Mutating a minibinder against a Rhodopseudomonas gamma-glutamylcyclotransferase family protein

The target is a gamma-glutamylcyclotransferase family protein from Rhodopseudomonas: MSEDHQTMHRVFAYGTLKRGLKNHHLMARARFIGVATSVPHYRMIAGDYPVLFEDGAGLLPVSGELFEVDDATLIELDKLESVGDLYDRKTVAIALGERVTDAFIYIGRPVAWASRGWPPFTARDRDGRLHWPALAE

The starting binder is: NPFSLKFLIKVLIHAIKKFEKYPEIRKLIKRLKKVDVKDKKEIEKILKEVEKFVAKMEEKGIDLNGLDFVKTAVKVVRERLKEM

Here is the predicted structure of the unmutated complex.
Amino acid sequence: MSEDHQTMHRVFAYGTLKRGLKNHHLMARARFIGVATSVPHYRMIAGDYPVLFEDGAGLLPVSGELFEVDDATLIELDKLESVGDLYDRKTVAIALGERVTDAFIYIGRPVAWASRGWPPFTARDRDGRLHWPALAE
Amino acid sequence: NPFSLKFLIKVLIHAIKKFEKYPEIRKLIKRLKKVDVKDKKEIEKILKEVEKFVAKMEEKGIDLNGLDFVKTAVKVVRERLKEM
Repeated sequence: MSEDHQTMHRVFAYGTLKRGLKNHHLMARARFIGVATSVPHYRMIAGDYPVLFEDGAGLLPVSGELFEVDDATLIELDKLESVGDLYDRKTVAIALGERVTDAFIYIGRPVAWASRGWPPFTARDRDGRLHWPALAE
Repeated sequence: NPFSLKFLIKVLIHAIKKFEKYPEIRKLIKRLKKVDVKDKKEIEKILKEVEKFVAKMEEKGIDLNGLDFVKTAVKVVRERLKEM
């Protein structure tokens, strides 16, 4: 039994879950907290959608959006990301302005993506963070 | 790197606060709160002490996910120090 049967989680979205993008409808009950930056550095590949990895070279901080979600939403996100097969859900430090907080992030499992053939994605915003999709400028 | 060393020290404090029941961690938090961000030697000394704590806790199998978070925080602070 949780403290009130409503456990809330923070999720850092760097891909299609972001506002205005393909899968944002899964965040319909989520509270948008703000634009944020990953403290750990990652490399990214992208085809139809982006995937972050912890291994390799040229790792960069990632721009994204921080949301507060309930358990039901988290279950649906885990299904979207095929947790255990395509992605792992990890807890990482996220920078929100001058504050730091923990959030879930979905990280690709390298073996699952090794033969997919998606190219590296290296587009950055003005602050040098990986930003998907690429910004127009 | 978009993060100042001062901010990354806050991240390290955040990471090790999960272990604040241990007196050595409370001492390290106090030192981190007072450290001069230009004092690379003192910061590196603190990082080594945090790493020693992490190694001790890993041998005991205590909160391995929390220790991974601490290790990441140490890594980003050290990388930022190299840029100075």

Every structure and effect described here is predicted by computer, not measured.

The first trial makes p.Phe3Ala in the binder's opening loop, where phenylalanine rests on target Thr37, Ser38, Val39 and Ala95. Is any binding benefit predicted? None; it is a liability, and the starting design remains the baseline. No reliable pose emerges, probably because a methyl group cannot cover the surface the ring does.

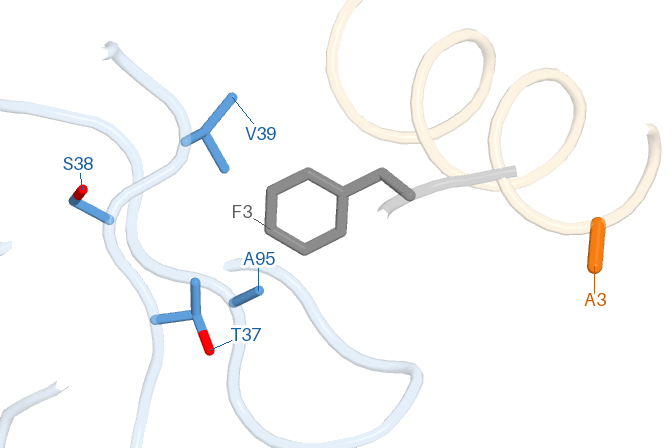
Binder p.Phe3Ala overlaid on the earlier pose near Thr37, Ser38, Val39 and Ala95, with the old side chain gray, the new one orange and target residues blue. Each close-up shows one of several predicted models, with close polar atoms joined by dashes; the text counts only contacts that most of the models share.

In the binder's first helix, Lys10 forms a salt bridge with target Glu98 and hydrogen-bonds to its backbone. Is p.Lys10Ile predicted to bind more tightly or more loosely than the baseline? More loosely. Its placement becomes uncertain, plausibly because isoleucine's side chain can supply neither interaction.

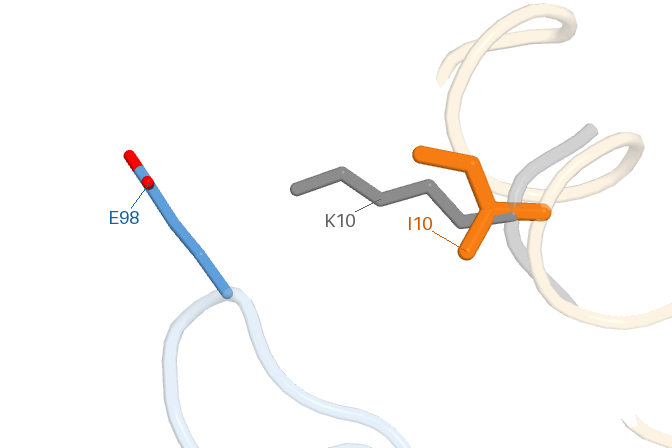
Binder p.Lys10Ile beside target Glu98.

Next, p.Phe3Asn replaces the ring lying on target Thr37 to Val39 and Ala95, while p.Leu8Glu replaces a leucine that only grazes target Val39. What does the pair do to predicted binding? It impairs it, leaving no dependable pose. Losing the ring is a likely cause, but the two effects cannot be separated.

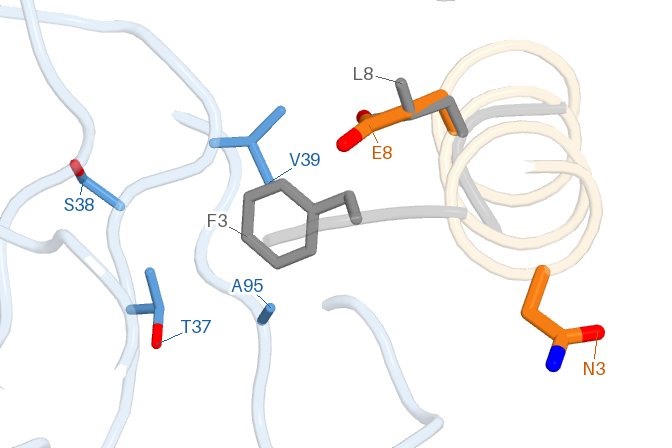
Binder p.Phe3Asn and p.Leu8Glu overlaid on the earlier pose near target Thr37, Ser38, Val39 and Ala95.

Binder Phe7, in the first helix, lies against target Ala95, Glu98 and Arg99. Is the binder improved by p.His7 in its place, the mutation p.Phe7His? It appears not; predicted binding worsens. The variant cannot be placed with confidence, and its smaller, more polar ring may suit this patch poorly.

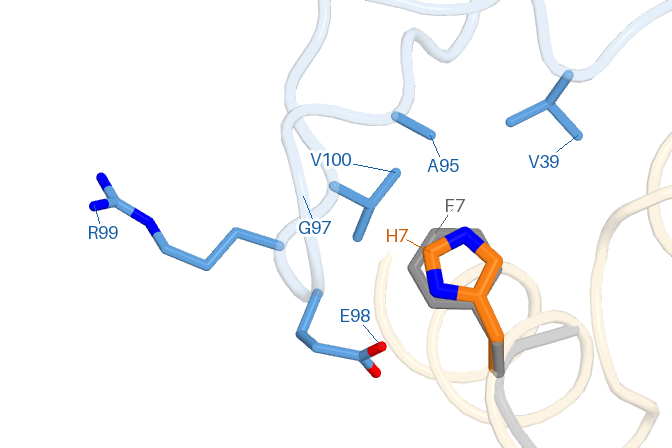
Binder p.Phe7His overlaid on the earlier pose near target Ala95, Glu98 and Arg99.

The mutation p.Phe7Tyr adds a hydroxyl to that same ring. Does predicted binding go up, go down or stay flat? Up, and this becomes the baseline. Tyrosine contacts target Ala95 and Val100 and hydrogen-bonds to the backbone of Arg99, so it may gain by adding a polar anchor while keeping the large ring. Other contacts shift too: binder His14 meets target Thr101 but loses its hydrogen bond to Asp102.

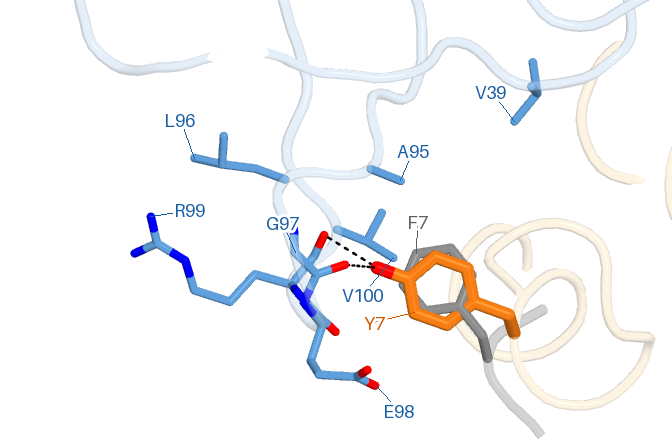
Binder p.Phe7Tyr among target Ala95, Arg99 and Val100.

Binder Val11 sits against target Val39, Ala93 and Val100, while Lys75, in the fourth helix, brushes target His41, Glu54 and Leu59. Is the variant with p.Val11Pro and p.Lys75Gln predicted to bind less well than the baseline? Yes, much less well, with no credible pose. Proline probably disrupts the first helix, though neither mutation is tested alone.

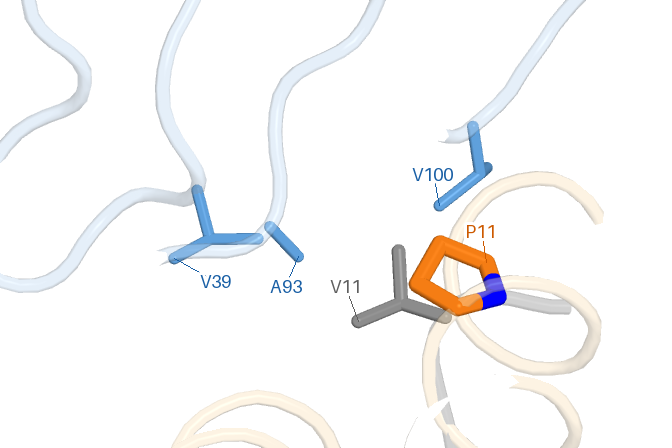
Binder p.Val11Pro overlaid on the earlier pose near target Val39, Ala93 and Val100.

Binder Pro2 now only skims target Thr37 and Ala95. Does p.Pro2Val offer any predicted benefit? No, it is a drawback, and the pose becomes unreliable. Such faint contacts do not explain the loss; proline's rigidity may help position the neighboring Phe3.

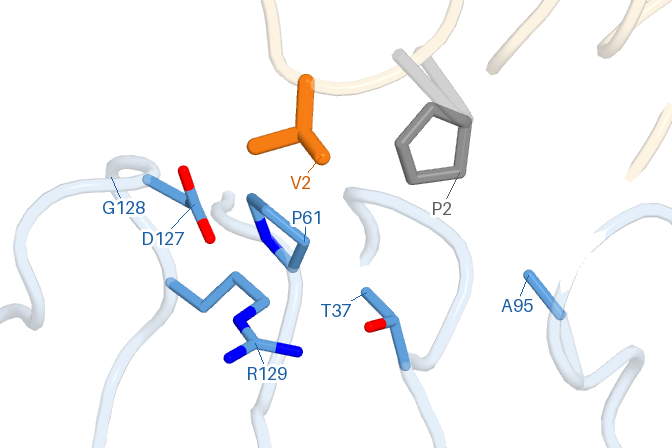
Binder p.Pro2Val overlaid on the earlier pose near target Thr37, Pro61 and Ala95.

In this baseline, binder Phe3 nestles against target Thr37, Pro40 and Pro61. Is p.Phe3Met expected to be a tighter or a looser binder? Far looser, with no trustworthy placement. Methionine is nonpolar but flexible, which suggests that the site needs a flat, rigid ring as well as hydrophobicity.

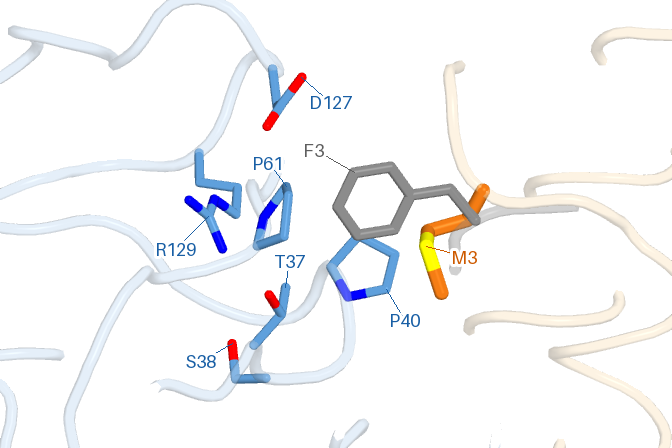
Binder p.Phe3Met overlaid on the earlier pose near target Thr37, Pro40 and Pro61.

Glu79, in the binder's fourth helix, has no lasting contact with the target. What does p.Glu79Lys do to predicted binding? It leaves it about unchanged, so the mutation is not kept. Lysine just reaches target Leu59, and binder Thr72 loses a hydrogen bond to target His41. The position seems too peripheral for its charge to matter much.

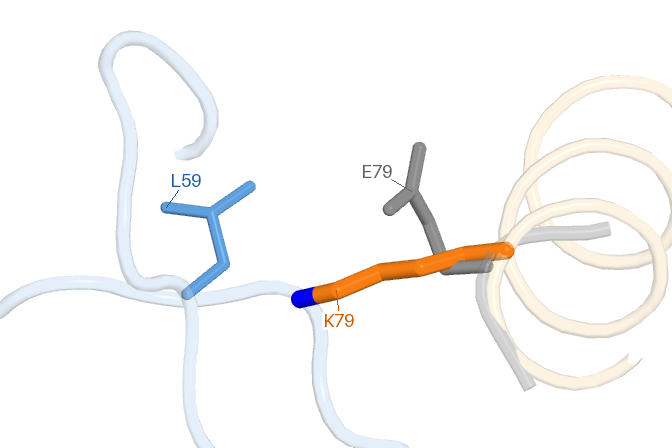
Binder p.Glu79Lys beside target Leu59.

One trial combines p.Phe3Tyr, at the ring on target Thr37, Pro40 and Pro61, with p.Lys18Leu, at a lysine salt-bridged to target Asp102. Is the binder improved? It appears not; predicted binding worsens sharply, and no convincing pose remains. The hydroxyl may crowd its site, the lost charge may matter, or both.

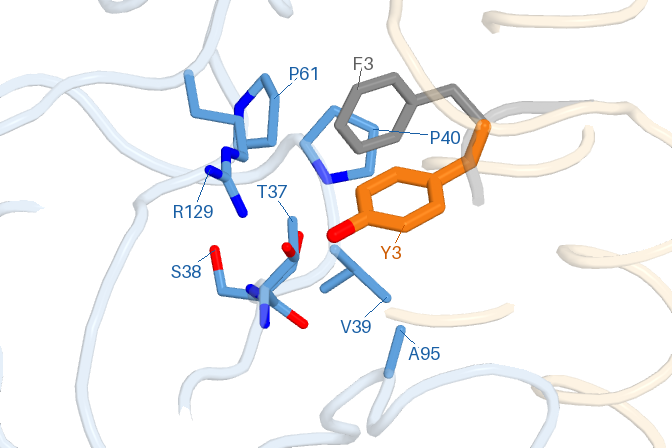
Binder p.Phe3Tyr overlaid on the earlier pose near target Thr37, Pro40 and Pro61.

Binder Tyr7 touches target Ala95 and Val100 and bonds to the Arg99 backbone, while Thr72, in the fourth helix, touches and hydrogen-bonds to target His41. With p.Tyr7Phe and p.Thr72Ile together, is predicted binding up, down or flat? Up, and both are carried forward. Each residue keeps its packing partners but gives up its hydrogen bond, and binder Pro2 returns to target Pro61. Since tyrosine earlier beat phenylalanine, nonpolar packing by Ile72 is a plausible source of the gain, but that mutation is not isolated.

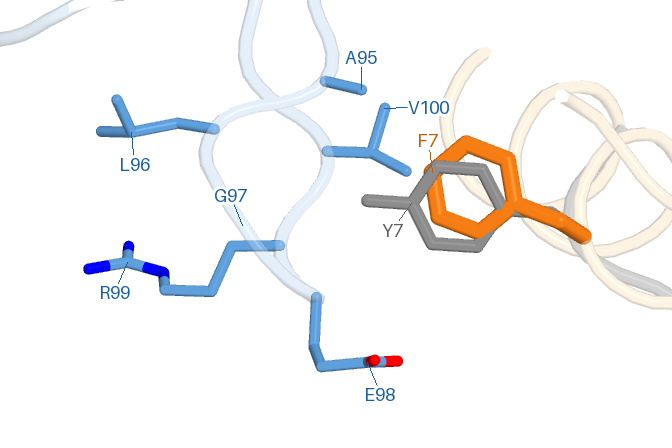
Binder p.Tyr7Phe among target Ala95, Arg99 and Val100.

With binder Pro2 now resting on target Pro61, is p.Pro2Val predicted to bind less well than this baseline? Yes, far less well. Valine still touches Pro61, but binder Phe3, Phe69 and Ile72 lose contact with target Pro40, Thr91 and His41, respectively. Again, proline may be holding the loop in a useful shape.

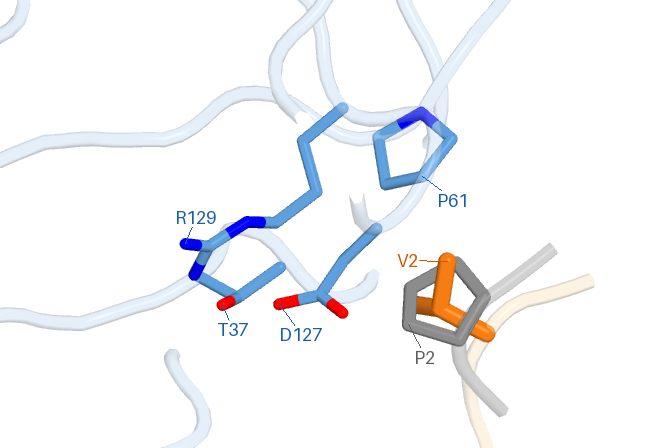
Binder p.Pro2Val near target Thr37 and Pro61.

Phe69, in the binder's fourth helix, spreads over target Thr91, Val92, Ala93 and Asp102. Is there any predicted benefit from p.Phe69Ile? Yes, a large one, and this is the new baseline. Isoleucine retains only Thr91, so its own contacts do not explain the gain. However, binder Lys10 now reaches target Val100 and binder Val76 reaches target Val39, suggesting that less bulk lets both helices settle more closely.

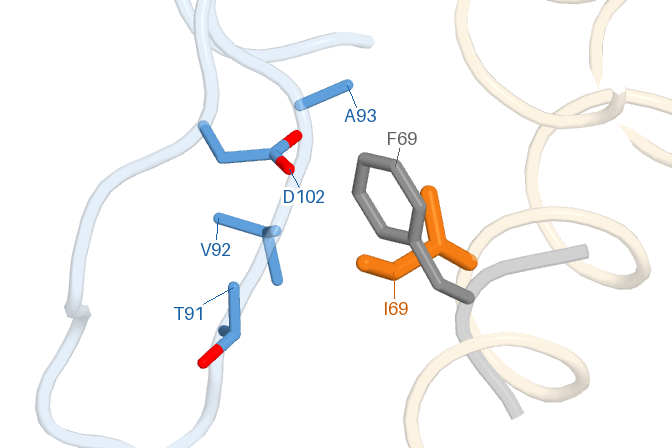
Binder p.Phe69Ile near target Thr91, Val92, Ala93 and Asp102.

Binder Lys10 now leans on target Val100 and still hydrogen-bonds to the Glu98 backbone. Does p.Lys10Leu make predicted binding tighter or looser? Looser. Leucine holds no consistent target contact, and binder Val76 leaves target Val39. As with isoleucine, the side chain probably lacks the necessary reach and hydrogen-bond donor.

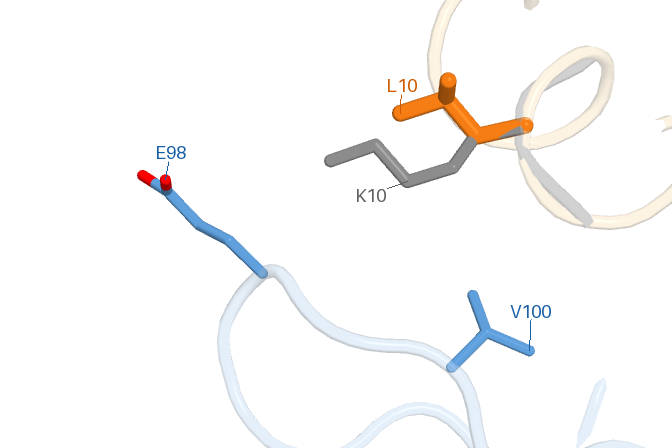
Binder p.Lys10Leu near target Glu98 and Val100.

Binder Phe7 lies on target Ala95, Glu98 and Val100. What does p.Phe7Arg do to predicted binding? It impairs it severely, and no clear pose is found. Despite the nearby glutamate, a flexible, charged chain seems a poor substitute for a ring against alanine and valine.

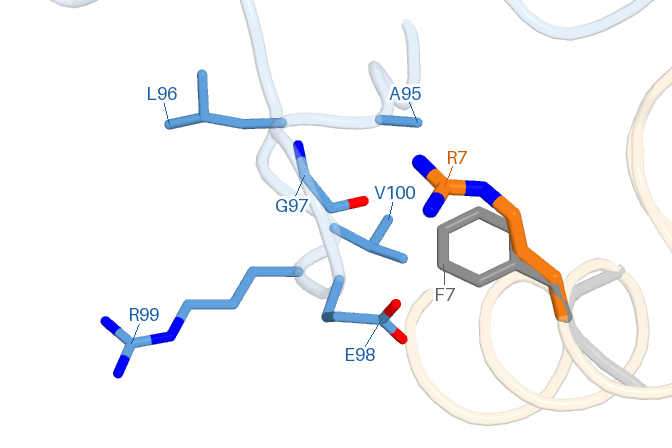
Binder p.Phe7Arg overlaid on the earlier pose near target Ala95, Glu98 and Val100.

Now p.Phe7Leu replaces that ring, and p.Ile72Glu replaces the side chain against target His41. Is the binder improved? It appears not; predicted binding falls steeply. Leucine keeps only target Glu98, glutamate shifts to target Pro40, and binder Lys10 loses its hold on Glu98 and Val100. Reduced nonpolar coverage at either position could be responsible.

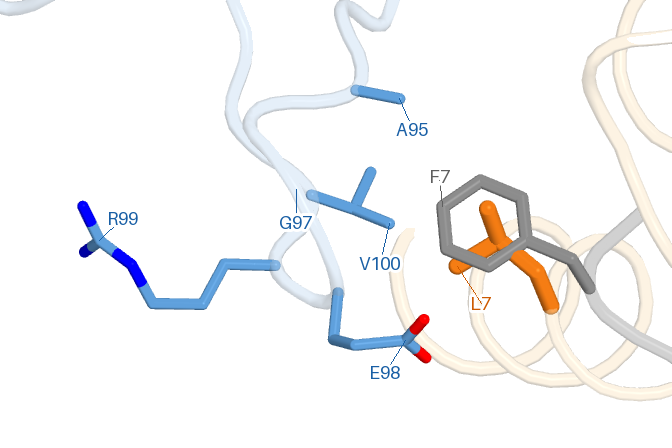
Binder p.Phe7Leu near target Ala95, Glu98 and Val100.

The mutation p.Ile72Asn alters only the residue against target His41. Is predicted binding up, down or flat? Down. Asparagine moves to target Pro40, binder Phe3 loses target Ser38 and Pro40, and binder Phe7 trades target Val100 for Arg99. A branched, nonpolar side chain here probably steadies the wider interface.

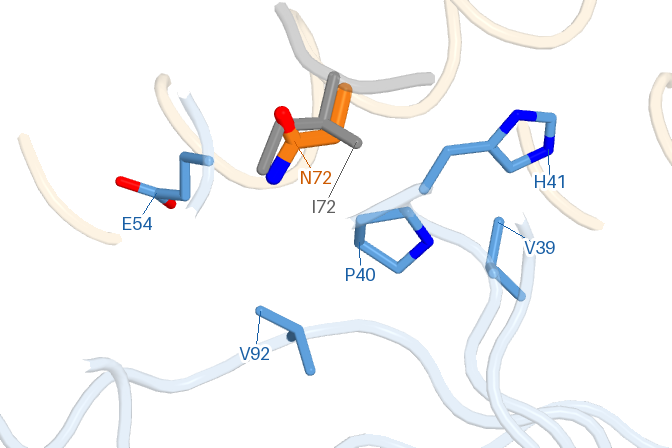
Binder p.Ile72Asn near target Pro40 and His41.

The best design overall carries p.Phe69Ile and p.Thr72Ile, with position 7 back to phenylalanine. It has a confidently modelled interface and is predicted to bind far better than the start.

Its sequence is: NPFSLKFLIKVLIHAIKKFEKYPEIRKLIKRLKKVDVKDKKEIEKILKEVEKFVAKMEEKGIDLNGLDIVKIAVKVVRERLKEM

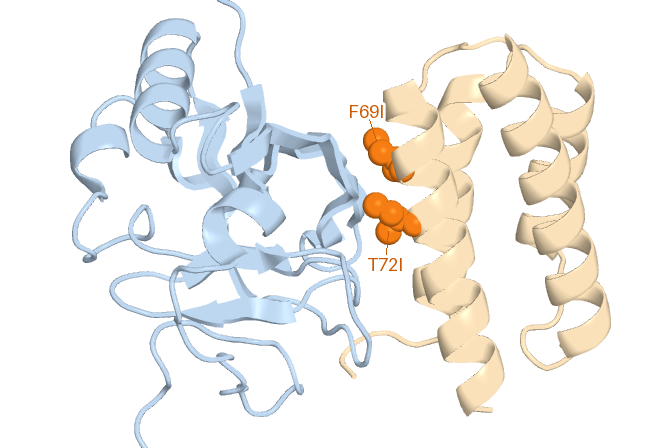
The final complex, with the target pale blue, the binder pale orange and side chains that differ from the start as orange spheres.

For this target, the predictions favor largely nonpolar packing with polar anchors alongside. In the binder's opening loop, they favor Pro2 against target Pro61 and Phe3 over target Thr37, Ser38, Pro40 and Ala95. The first helix does best with phenylalanine or tyrosine at position 7, on target Ala95 and Val100, and with Lys10 reaching the target's Glu98 backbone. Binder Val11 covers target Val39 and Val100, while His14 and Lys18 engage target Asp102, though none of these is tested alone. In the fourth helix, the predictions favor isoleucines at 69 and 72, against target Thr91 and His41, with Val76 on target Val39 and Pro40. They discourage replacing Pro2 or Phe3, putting histidine or arginine at 7, aliphatic residues at 10, a bulky ring at 69 or asparagine at 72, and probably placing proline within the first helix.